This site on the ribosomal-protein-alanine N-acetyltransferase from Chloroflexota posed a problem of mixed chemistry. Exposed tryptophan and methionine side chains lay close to acidic, basic and hydroxyl-bearing ones, so a binder had to cover greasy surface without leaving polar groups buried and unpartnered. Mutants of a helical, 77-residue minibinder were ranked against it, each made from the best design so far and compared with it. All structures and effects on binding came from computational prediction, and none was measured at the bench.

Target sequence: MMHYIIRPMEHKDIPQVVQIDREAFPGEWVFRSQSAYERDLENPSIRNIVACTKKEGRESGERAVQLPWFKRLFGHERQLNPSEYIVGFSGFWIMMREAHLIAIGVRNGYRRLGIGEGLLIATIELAQEVNANVVTLEVRASNVIAQALYKKYGFQVVGRRPRYYSSDGEDAIIMSTDNITSMPFQASFQQLRKVHAQRHSELLLQIH

Starting binder: MTLEEELEKLLRKLGGPAGELAIEILREGKTEEEVDKFLEENPADKLFDDKDDQHTYFKAAFAFRYYFKLKREEAAQ

This is the structural model for those sequences.
Amino acid sequence: MMHYIIRPMEHKDIPQVVQIDREAFPGEWVFRSQSAYERDLENPSIRNIVACTKKEGRESGERAVQLPWFKRLFGHERQLNPSEYIVGFSGFWIMMREAHLIAIGVRNGYRRLGIGEGLLIATIELAQEVNANVVTLEVRASNVIAQALYKKYGFQVVGRRPRYYSSDGEDAIIMSTDNITSMPFQASFQQLRKVHAQRHSELLLQIH
Amino acid sequence: MTLEEELEKLLRKLGGPAGELAIEILREGKTEEEVDKFLEENPADKLFDDKDDQHTYFKAAFAFRYYFKLKREEAAQ
């Protein structure tokens, strides 16, 4: 059984995050250098998180769904030892009351396990905690799988940017949520979060 | 703090040549239409070879979009 936790990105994670970035976004403008990630960690307007695998037999006994796992991880400042394996990352940039989702990347071999959806859930929860009203993103017009995931979580198409992706000149679709603090969004989001946790019970969120 | 001052603070935190360009654009007082035209005529890979600078340019463009959204809302009150 694979267990993963989602926690804030730390400097020690960056080499593995860069590897995932290269795998997930080859030749794209979103590919970020190690120094760029290091600068972002010092920028309070940027929130980066990672999904990492947990070694078997450590901290087993915490129930992943008892508390908002993300809030407990932030409050504990917990740091796993160097044997941690990063399997995904995401991040967003807060601008006033809007969160701009920079990227969601999942390591090759760990896709289709609900990690990408888990990172999106965590991103939305963190955006709510920092008082963002809206989450906005760009996605390739051809990436219908990612677009479907975003639509599932209440994102809607709000625009298009021509030739956004320099590698091949593909357009970006701009997608945005409604107010993520509203009652309708919250009700829908909490149900989706519950379904995700039930569907991926073998991939438990662990609190350290 | 004015919306212009808030945007300048964000752009300073971005840094680099893309952040400096964005501050210059802000200080020139361009209208929303003028900024949109600039962005349309100047894709990131035309202005910057460095991928991190291209990424910073996109962040700055997004900041301007949101700033103008807020300016319109402010004017509508």
């Amino acid at each position: 059984m694979m267990h993963y936790i989602i926690r804030p990105m730390e400097h020690k994670d960056i080499p593995q995050v860069v590897q995932i970035d290269r795998e997930a976004f080859p030749g794209e403008w979103v590919f970020r250098s190690q120094s760029a990630y290091e600068r972002d960690l010092e920028n309070p307007s940027i929130r980066n998180i990672v999904a990492c695998t947990k070694k078997e037999g450590r901290e087993s006994g915490e129930r992943a769904v008892q508390l908002p796992w993300f809030k407990r991880l932030f409050g504990h400042e917990r740091q796993l030892n160097p044997s941690e394996y990063i399997v995904g990352f995401s991040g967003f940039w807060i601008m006033m009351r809007e969160a701009h989702l920079i990227a969601i990347g999942v390591r090759n071999g760990y896709r289709r396990l609900g990690i990408g959806e888990g990172l999106l859930i965590a991103t939305i929860e963190l955006a709510q905690e920092v008082n963002a009203n809206v989450v906005t993103l760009e996605v390739r017009a051809s990436n219908v799988i990612a677009q479907a995931l975003y639509k599932k979580y209440g994102f809607q198409v709000v625009g298009r940017r021509p030739r956004y992706y320099s590698s091949d000149g593909e357009d970006a679709i701009i997608m945005s949520t409604d107010n993520i603090t509203s009652m309708p969004f919250q009700a829908s989001f909490q149900q989706l979060r519950k379904v995700h946790a039930q569907r991926h019970s073998e991939l438990l969120l662990q609190i350290h | 703090m004015t919306l212009e001052e808030e945007l300048e603070k964000l752009l300073r935190k971005l840094g680099g040549p893309a952040g400096e360009l964005a501050i210059e654009i802000l200080r020139e007082g361009k209208t929303e239409e003028e900024v949109d035209k600039f962005l349309e005529e100047n894709p990131a890979d035309k202005l910057f070879d460095d991928k991190d600078d291209q990424h910073t340019y996109f962040k700055a463009a997004f900041a301007f979009r949101y700033y103008f959204k807020l300016k319109r809302e402010e004017a509508a009150q």

The binder began with helix 4 lying across the site, from Asp52 at the target's Ser33 to Leu70 at the target's Met96. Helix 1 added Leu10 and Leu14, against target Met95 and Trp93 respectively.

## Tyr66Phe

Tyr66Phe, in helix 4, left predicted affinity about level and was not kept. The tyrosine had rested against target Met95, Met96 and Glu98, and phenylalanine held a similar place, exchanging Met96 for His100. The hydroxyl apparently contributed little.

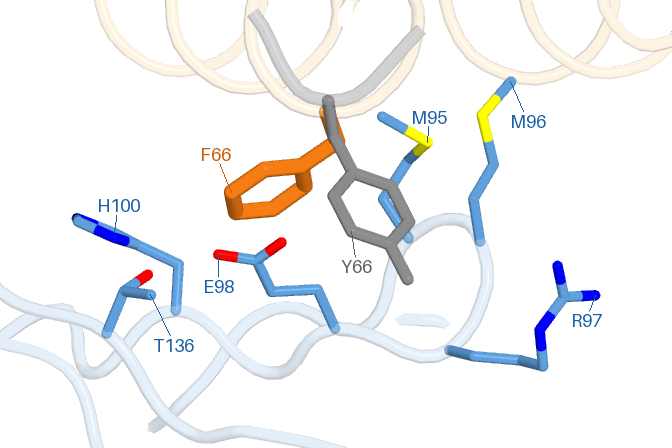
Tyr66Phe near target Met95, Met96, Glu98 and His100, with the old side chain gray, the new one orange and target residues blue. Dashes in these pictures mark polar contacts in a single prediction; some don't hold up in repeat predictions, and the text doesn't count them.

## Ala63Phe

Predicted affinity fell with Ala63Phe. The alanine methyl on helix 4 had sat directly against target Trp93, and with a ring there the binder could not be placed reliably. Probably the gap was too narrow, and alanine stayed.

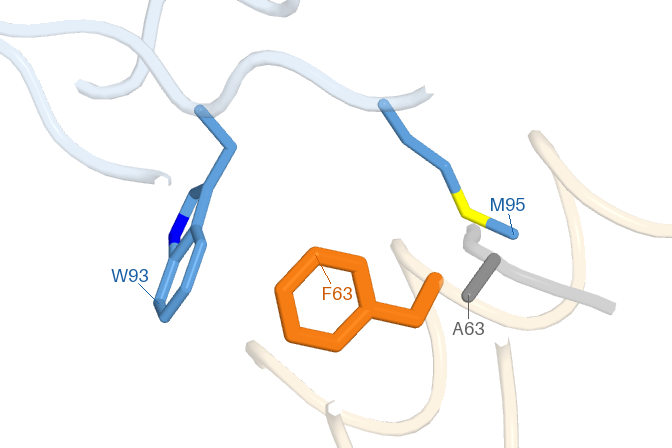
Ala63Phe beside target Trp93 and Met95.

## Asp52Tyr

Asp52Tyr came out behind in the prediction and was dropped. Early in helix 4, the aspartate had hydrogen-bonded to the backbone and side chain of target Ser33. The mutant gave no trustworthy pose, but a bulky phenol seemed a poor substitute for a compact carboxylate.

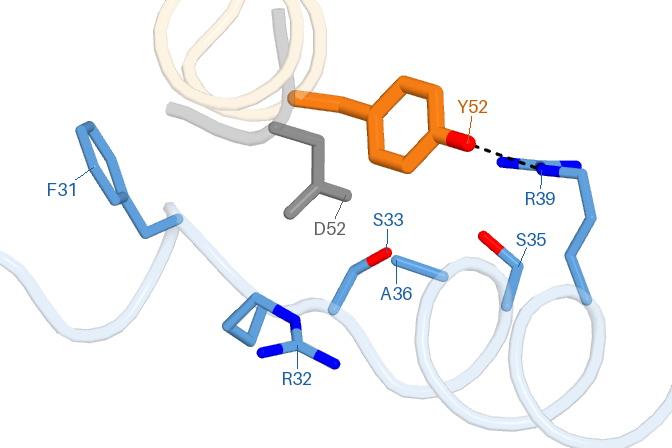
Asp52Tyr with target Arg32, Ser33, Ala36 and Arg39.

## Glu6Arg

The charge reversal Glu6Arg, in helix 1, was predicted to weaken binding, so glutamate remained. It had only grazed target Met96, yet the arginine mutant's placement was uncertain. So faint a contact did not explain the loss.

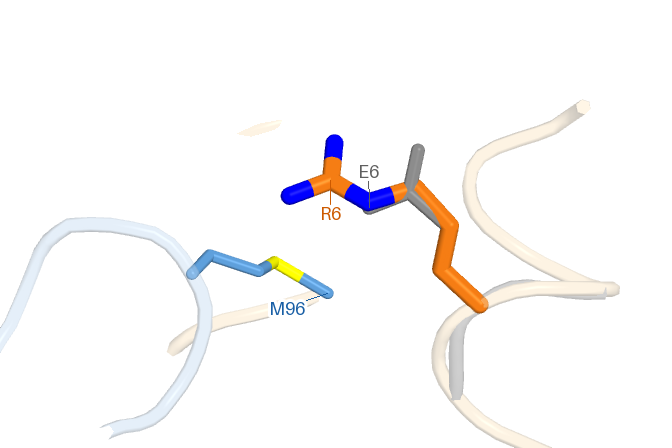
Glu6Arg laid onto the earlier design's pose, near target Met96.

## Ala63Trp

With Ala63Trp, the design was predicted to bind more weakly. Alanine's close fit on target Trp93 gave way to a complex with no dependable arrangement. Two aromatic replacements had now behaved alike, supporting the inference that this position lacked room, and alanine was retained.

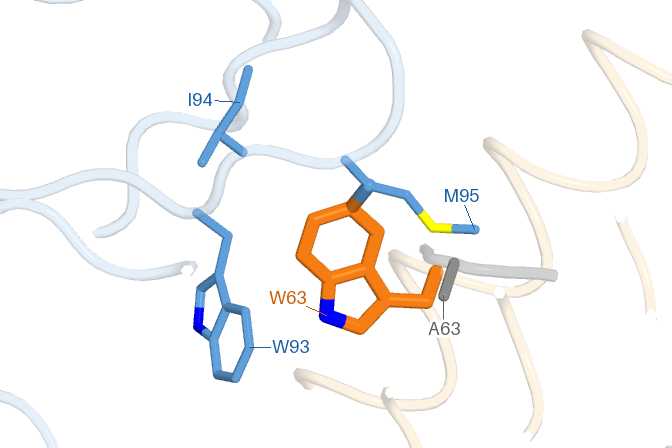
Ala63Trp beside target Trp93, Ile94 and Met95.

## Lys51Arg

Lys51Arg made no appreciable difference to predicted binding and was not adopted. The helix 4 lysine had skimmed target Glu28, Phe31 and Ser166. Arginine lay against target Gly27, Glu28 and Phe31 and hydrogen-bonded to the Glu28 backbone. Perhaps the cost of ordering and desolvating a flexible, charged side chain cancelled the added contact.

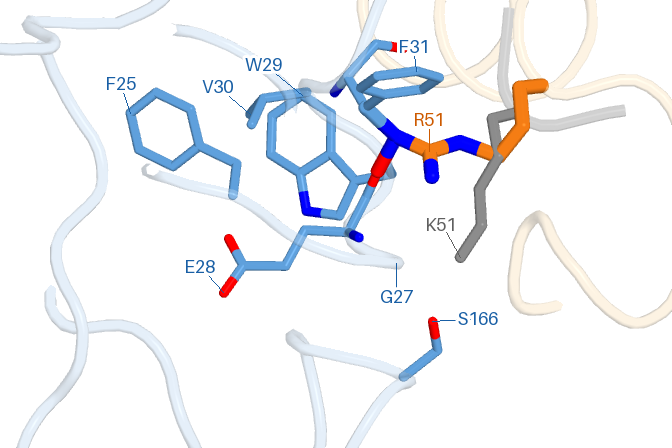
Lys51Arg with target Gly27, Glu28, Phe31 and Ser166.

## Leu10Tyr

Leu10Tyr was expected to hurt binding and was set aside. Leucine had made a hydrophobic contact from helix 1 to target Met95, whereas the tyrosine mutant had no convincing bound position. A rigid ring tipped with a hydroxyl may have been hard to accommodate on this greasy surface.

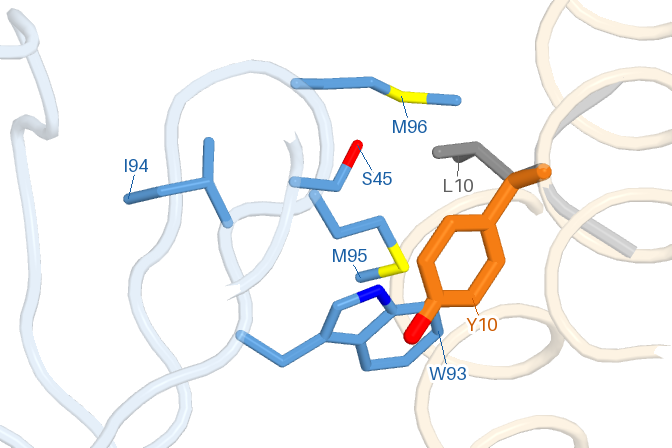
Leu10Tyr laid onto the earlier design's pose, near target Trp93, Met95 and Met96.

## Phe62His

Predicted affinity rose with Phe62His, which became the best design so far. In the middle of helix 4, phenylalanine had leaned on target Met95, His100 and Thr136. Histidine still touched Met95 and His100 and added hydrogen bonds to target Glu98 and His100, suggesting that a ring with polar nitrogens suited this mixed patch. Elsewhere, binder Glu6 settled against target Met96, and binder Arg65 against target Arg161.

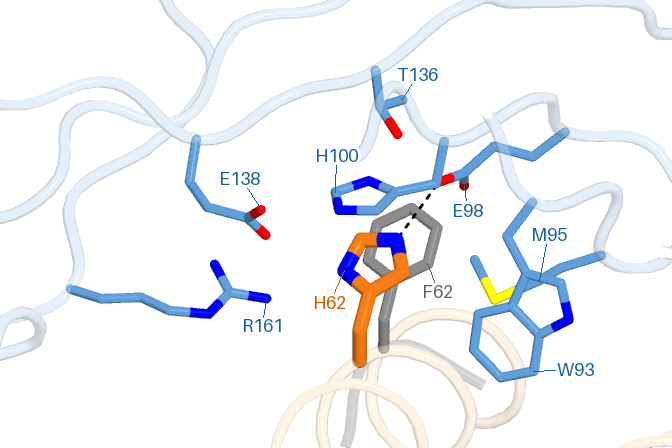
Phe62His among target Met95, Glu98, His100 and Thr136.

## His62Arg

His62Arg was predicted to bind more weakly than the histidine design, which stayed in place. The hydrogen-bonded fit to target Glu98 and His100 was replaced by an unresolved pose. Arginine could in principle pair with the glutamate, so its length or shape was the likelier difficulty.

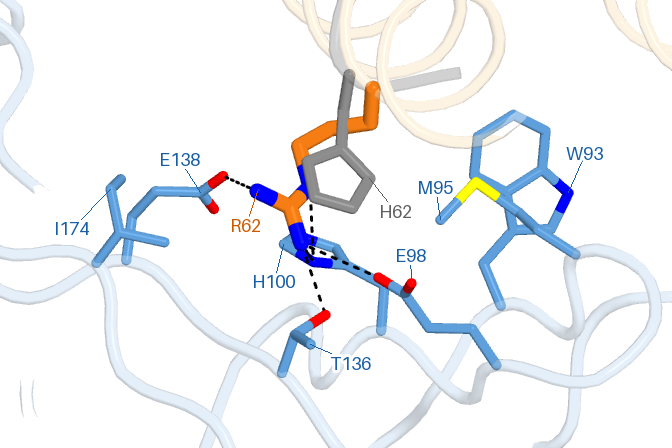
His62Arg among target Met95, Glu98, His100 and Glu138.

## Lys13Gln

Lys13Gln, in helix 1, came out ahead in the prediction and was carried forward with His62. Lysine had only brushed the target loop from Asn43 to Ser45. Glutamine hydrogen-bonded to Ser45 and, through its own backbone, to Asn43, although binder Glu6 lost its contact with target Met96. A shorter, neutral amide plausibly let the helix sit closer to this loop.

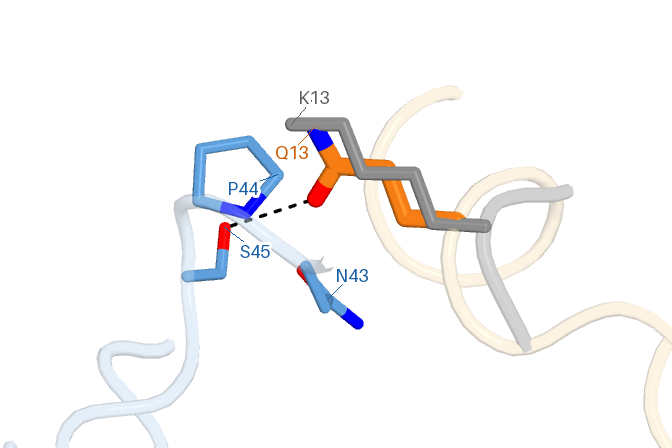
Lys13Gln beside target Asn43, Pro44 and Ser45.

## Phe58Lys

Phe58Lys was predicted to strengthen binding, and it joined the retained changes. The helix 4 phenylalanine had contacted target Trp29 and Tyr164. Lysine gave up Trp29 but stayed against Tyr164 and hydrogen-bonded to its backbone, probably benefiting from a hydrocarbon stem that ends in a donor. Binder Glu6 and Asp45 also gained contact with target Met96 and Ser166 respectively, while binder His55 left target Trp29.

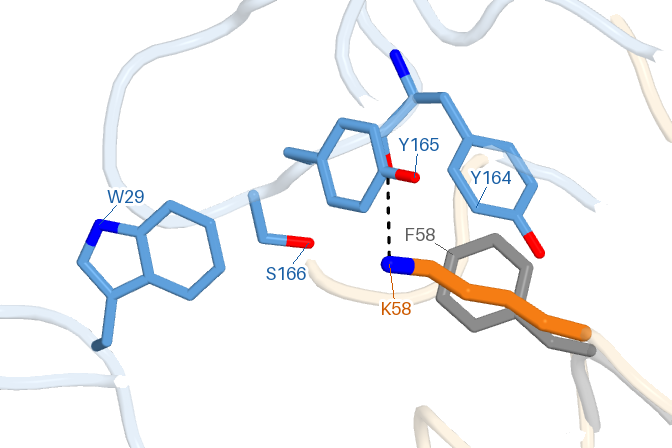
Phe58Lys with target Trp29, Tyr164, Tyr165 and Ser166.

## Leu70Trp

Leu70Trp lowered predicted affinity and was not kept. Late in helix 4, leucine had touched only target Met96. Tryptophan spread over target Met96, Arg97 and Glu98, hydrogen-bonding to the Met96 backbone and to Glu98. Meanwhile, binder His62 lost its bond to Glu98 and bonded to target Glu138 and Tyr164, and binder Tyr66 bonded to target His100. Disturbing the histidine's pairing may have outweighed these gains, though the contacts alone could not settle that.

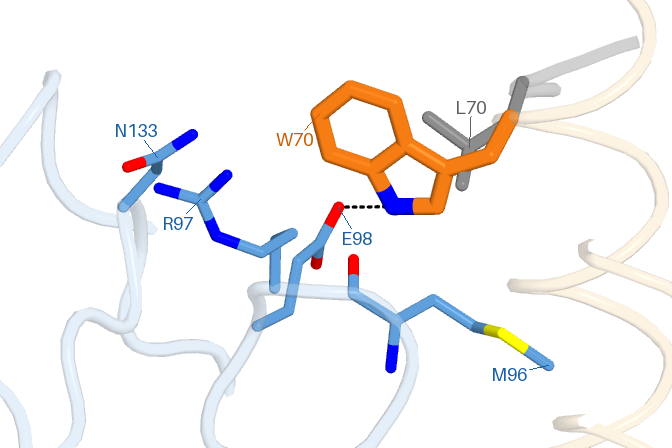
Leu70Trp near target Met96, Arg97 and Glu98.

## Asp52Lys

Predicted affinity fell sharply with Asp52Lys, and it was discarded. Aspartate had bonded to target Ser33 and rested on Ala36, whereas lysine did neither and put a positive charge near target Arg39. Binder Gln13, Asp45 and His55 also lost contact with target Pro44, Ser166 and Arg32 respectively, with His55 shifting onto target Trp29. Repulsion probably compounded the loss of hydrogen bonding.

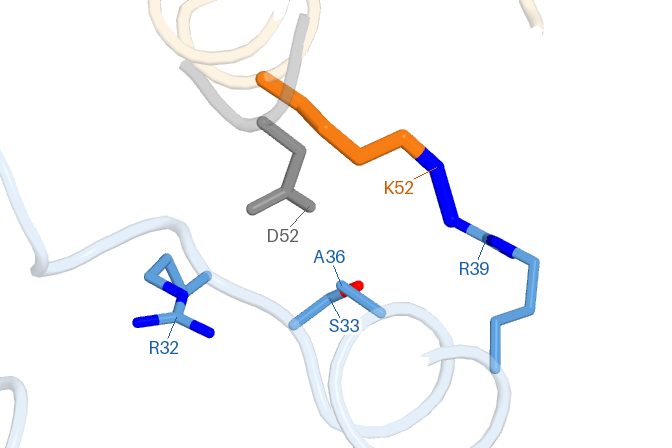
Asp52Lys with target Arg32, Ser33, Ala36 and Arg39.

## Leu10Phe

Leu10Phe came out roughly even in the prediction, leaving the best design so far unchanged. Leucine by now touched target Trp93, Met95 and Met96, and phenylalanine kept Trp93 and Met95. Binder Leu3 reached Met96, but binder His62 and Tyr66 came off Met95, and binder Ala63 off Trp93. The ring seemed to be tolerated through a redistribution of packing.

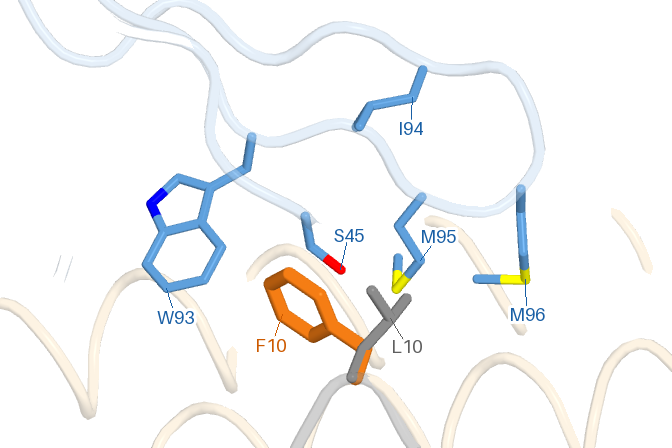
Leu10Phe beside target Trp93, Met95 and Met96.

## Leu10Ala

The Leu10Ala mutant was predicted to bind more tightly and became the best design so far. Alanine kept leucine's contact with target Trp93 and gave up Met95 and Met96, so the contacts did not account for the gain. A small side chain may have eased the fit of the helices, although the tolerance of phenylalanine argued against a simple rule of size.

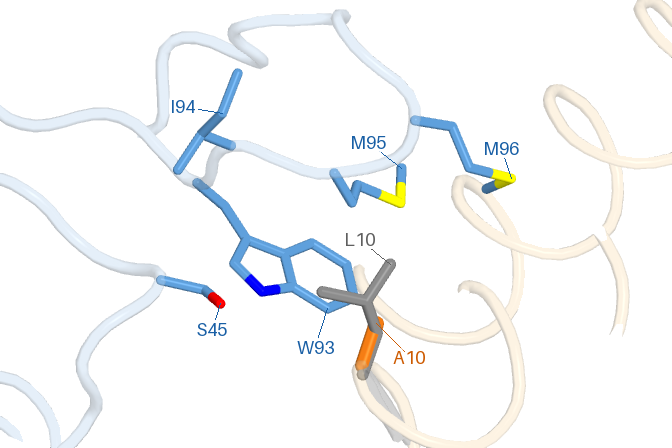
Leu10Ala beside target Trp93, Met95 and Met96.

## Asp52Gly

Asp52Gly was expected to hurt binding, and aspartate was retained. Glycine made no persistent contact, forfeiting the hydrogen bonds to target Ser33 and the packing against Ala36. Since it added neither bulk nor positive charge, the result suggested that the aspartate's own interactions mattered.

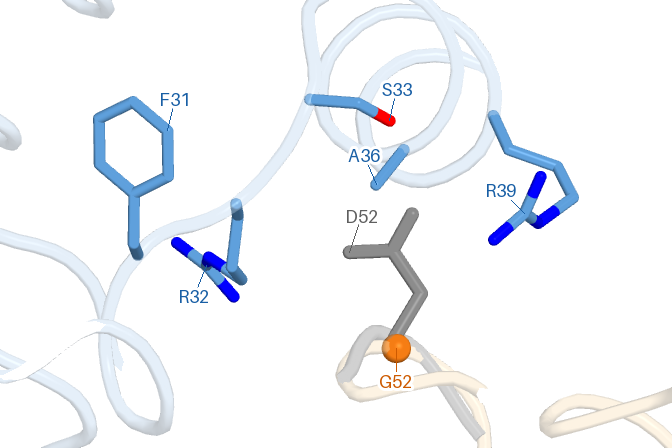
Asp52Gly with target Arg32, Ser33, Ala36 and Arg39.

## The resulting interface

The best design overall combined Leu10Ala, Lys13Gln, Phe58Lys and Phe62His. It came out far ahead of the start in the prediction, with a confidently modelled interface.

Final binder: MTLEEELEKALRQLGGPAGELAIEILREGKTEEEVDKFLEENPADKLFDDKDDQHTYKKAAHAFRYYFKLKREEAAQ

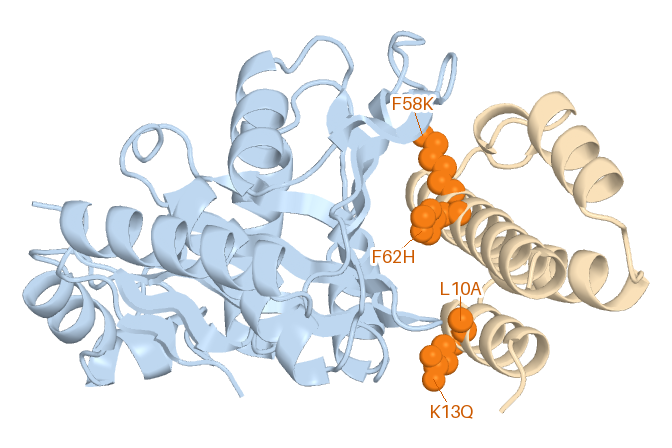
The whole final complex, with the target pale blue, the binder pale orange and the side chains that differ from the start as orange spheres.

The predictions favored a binder that covered the target's Trp93, Met95 and Met96 without crowding them. Binder Ala10, Leu14 and Ala63 met Trp93, while binder Leu3, Glu6, Tyr66, Tyr67 and Leu70 gathered around Met96. Alanine was the preferred residue among those tried at positions 10 and 63, and either tyrosine or phenylalanine served at 66.

Around that patch, the predictions favored polar side chains matched to particular partners: aspartate at 52 for target Ser33, histidine at 62 for target Glu98 and His100, glutamine at 13 for target Asn43 and Ser45, and lysine at 58 for the backbone of target Tyr164. Binder Lys59 also formed a salt bridge with target Asp40, though no mutant tested it.

The changes to avoid, by the same predictions, were aromatic bulk at binder position 63, tyrosine at 10, tryptophan at 70, arginine at 6 or 62, and loss of the aspartate at 52, above all to a positive charge beside target Arg39.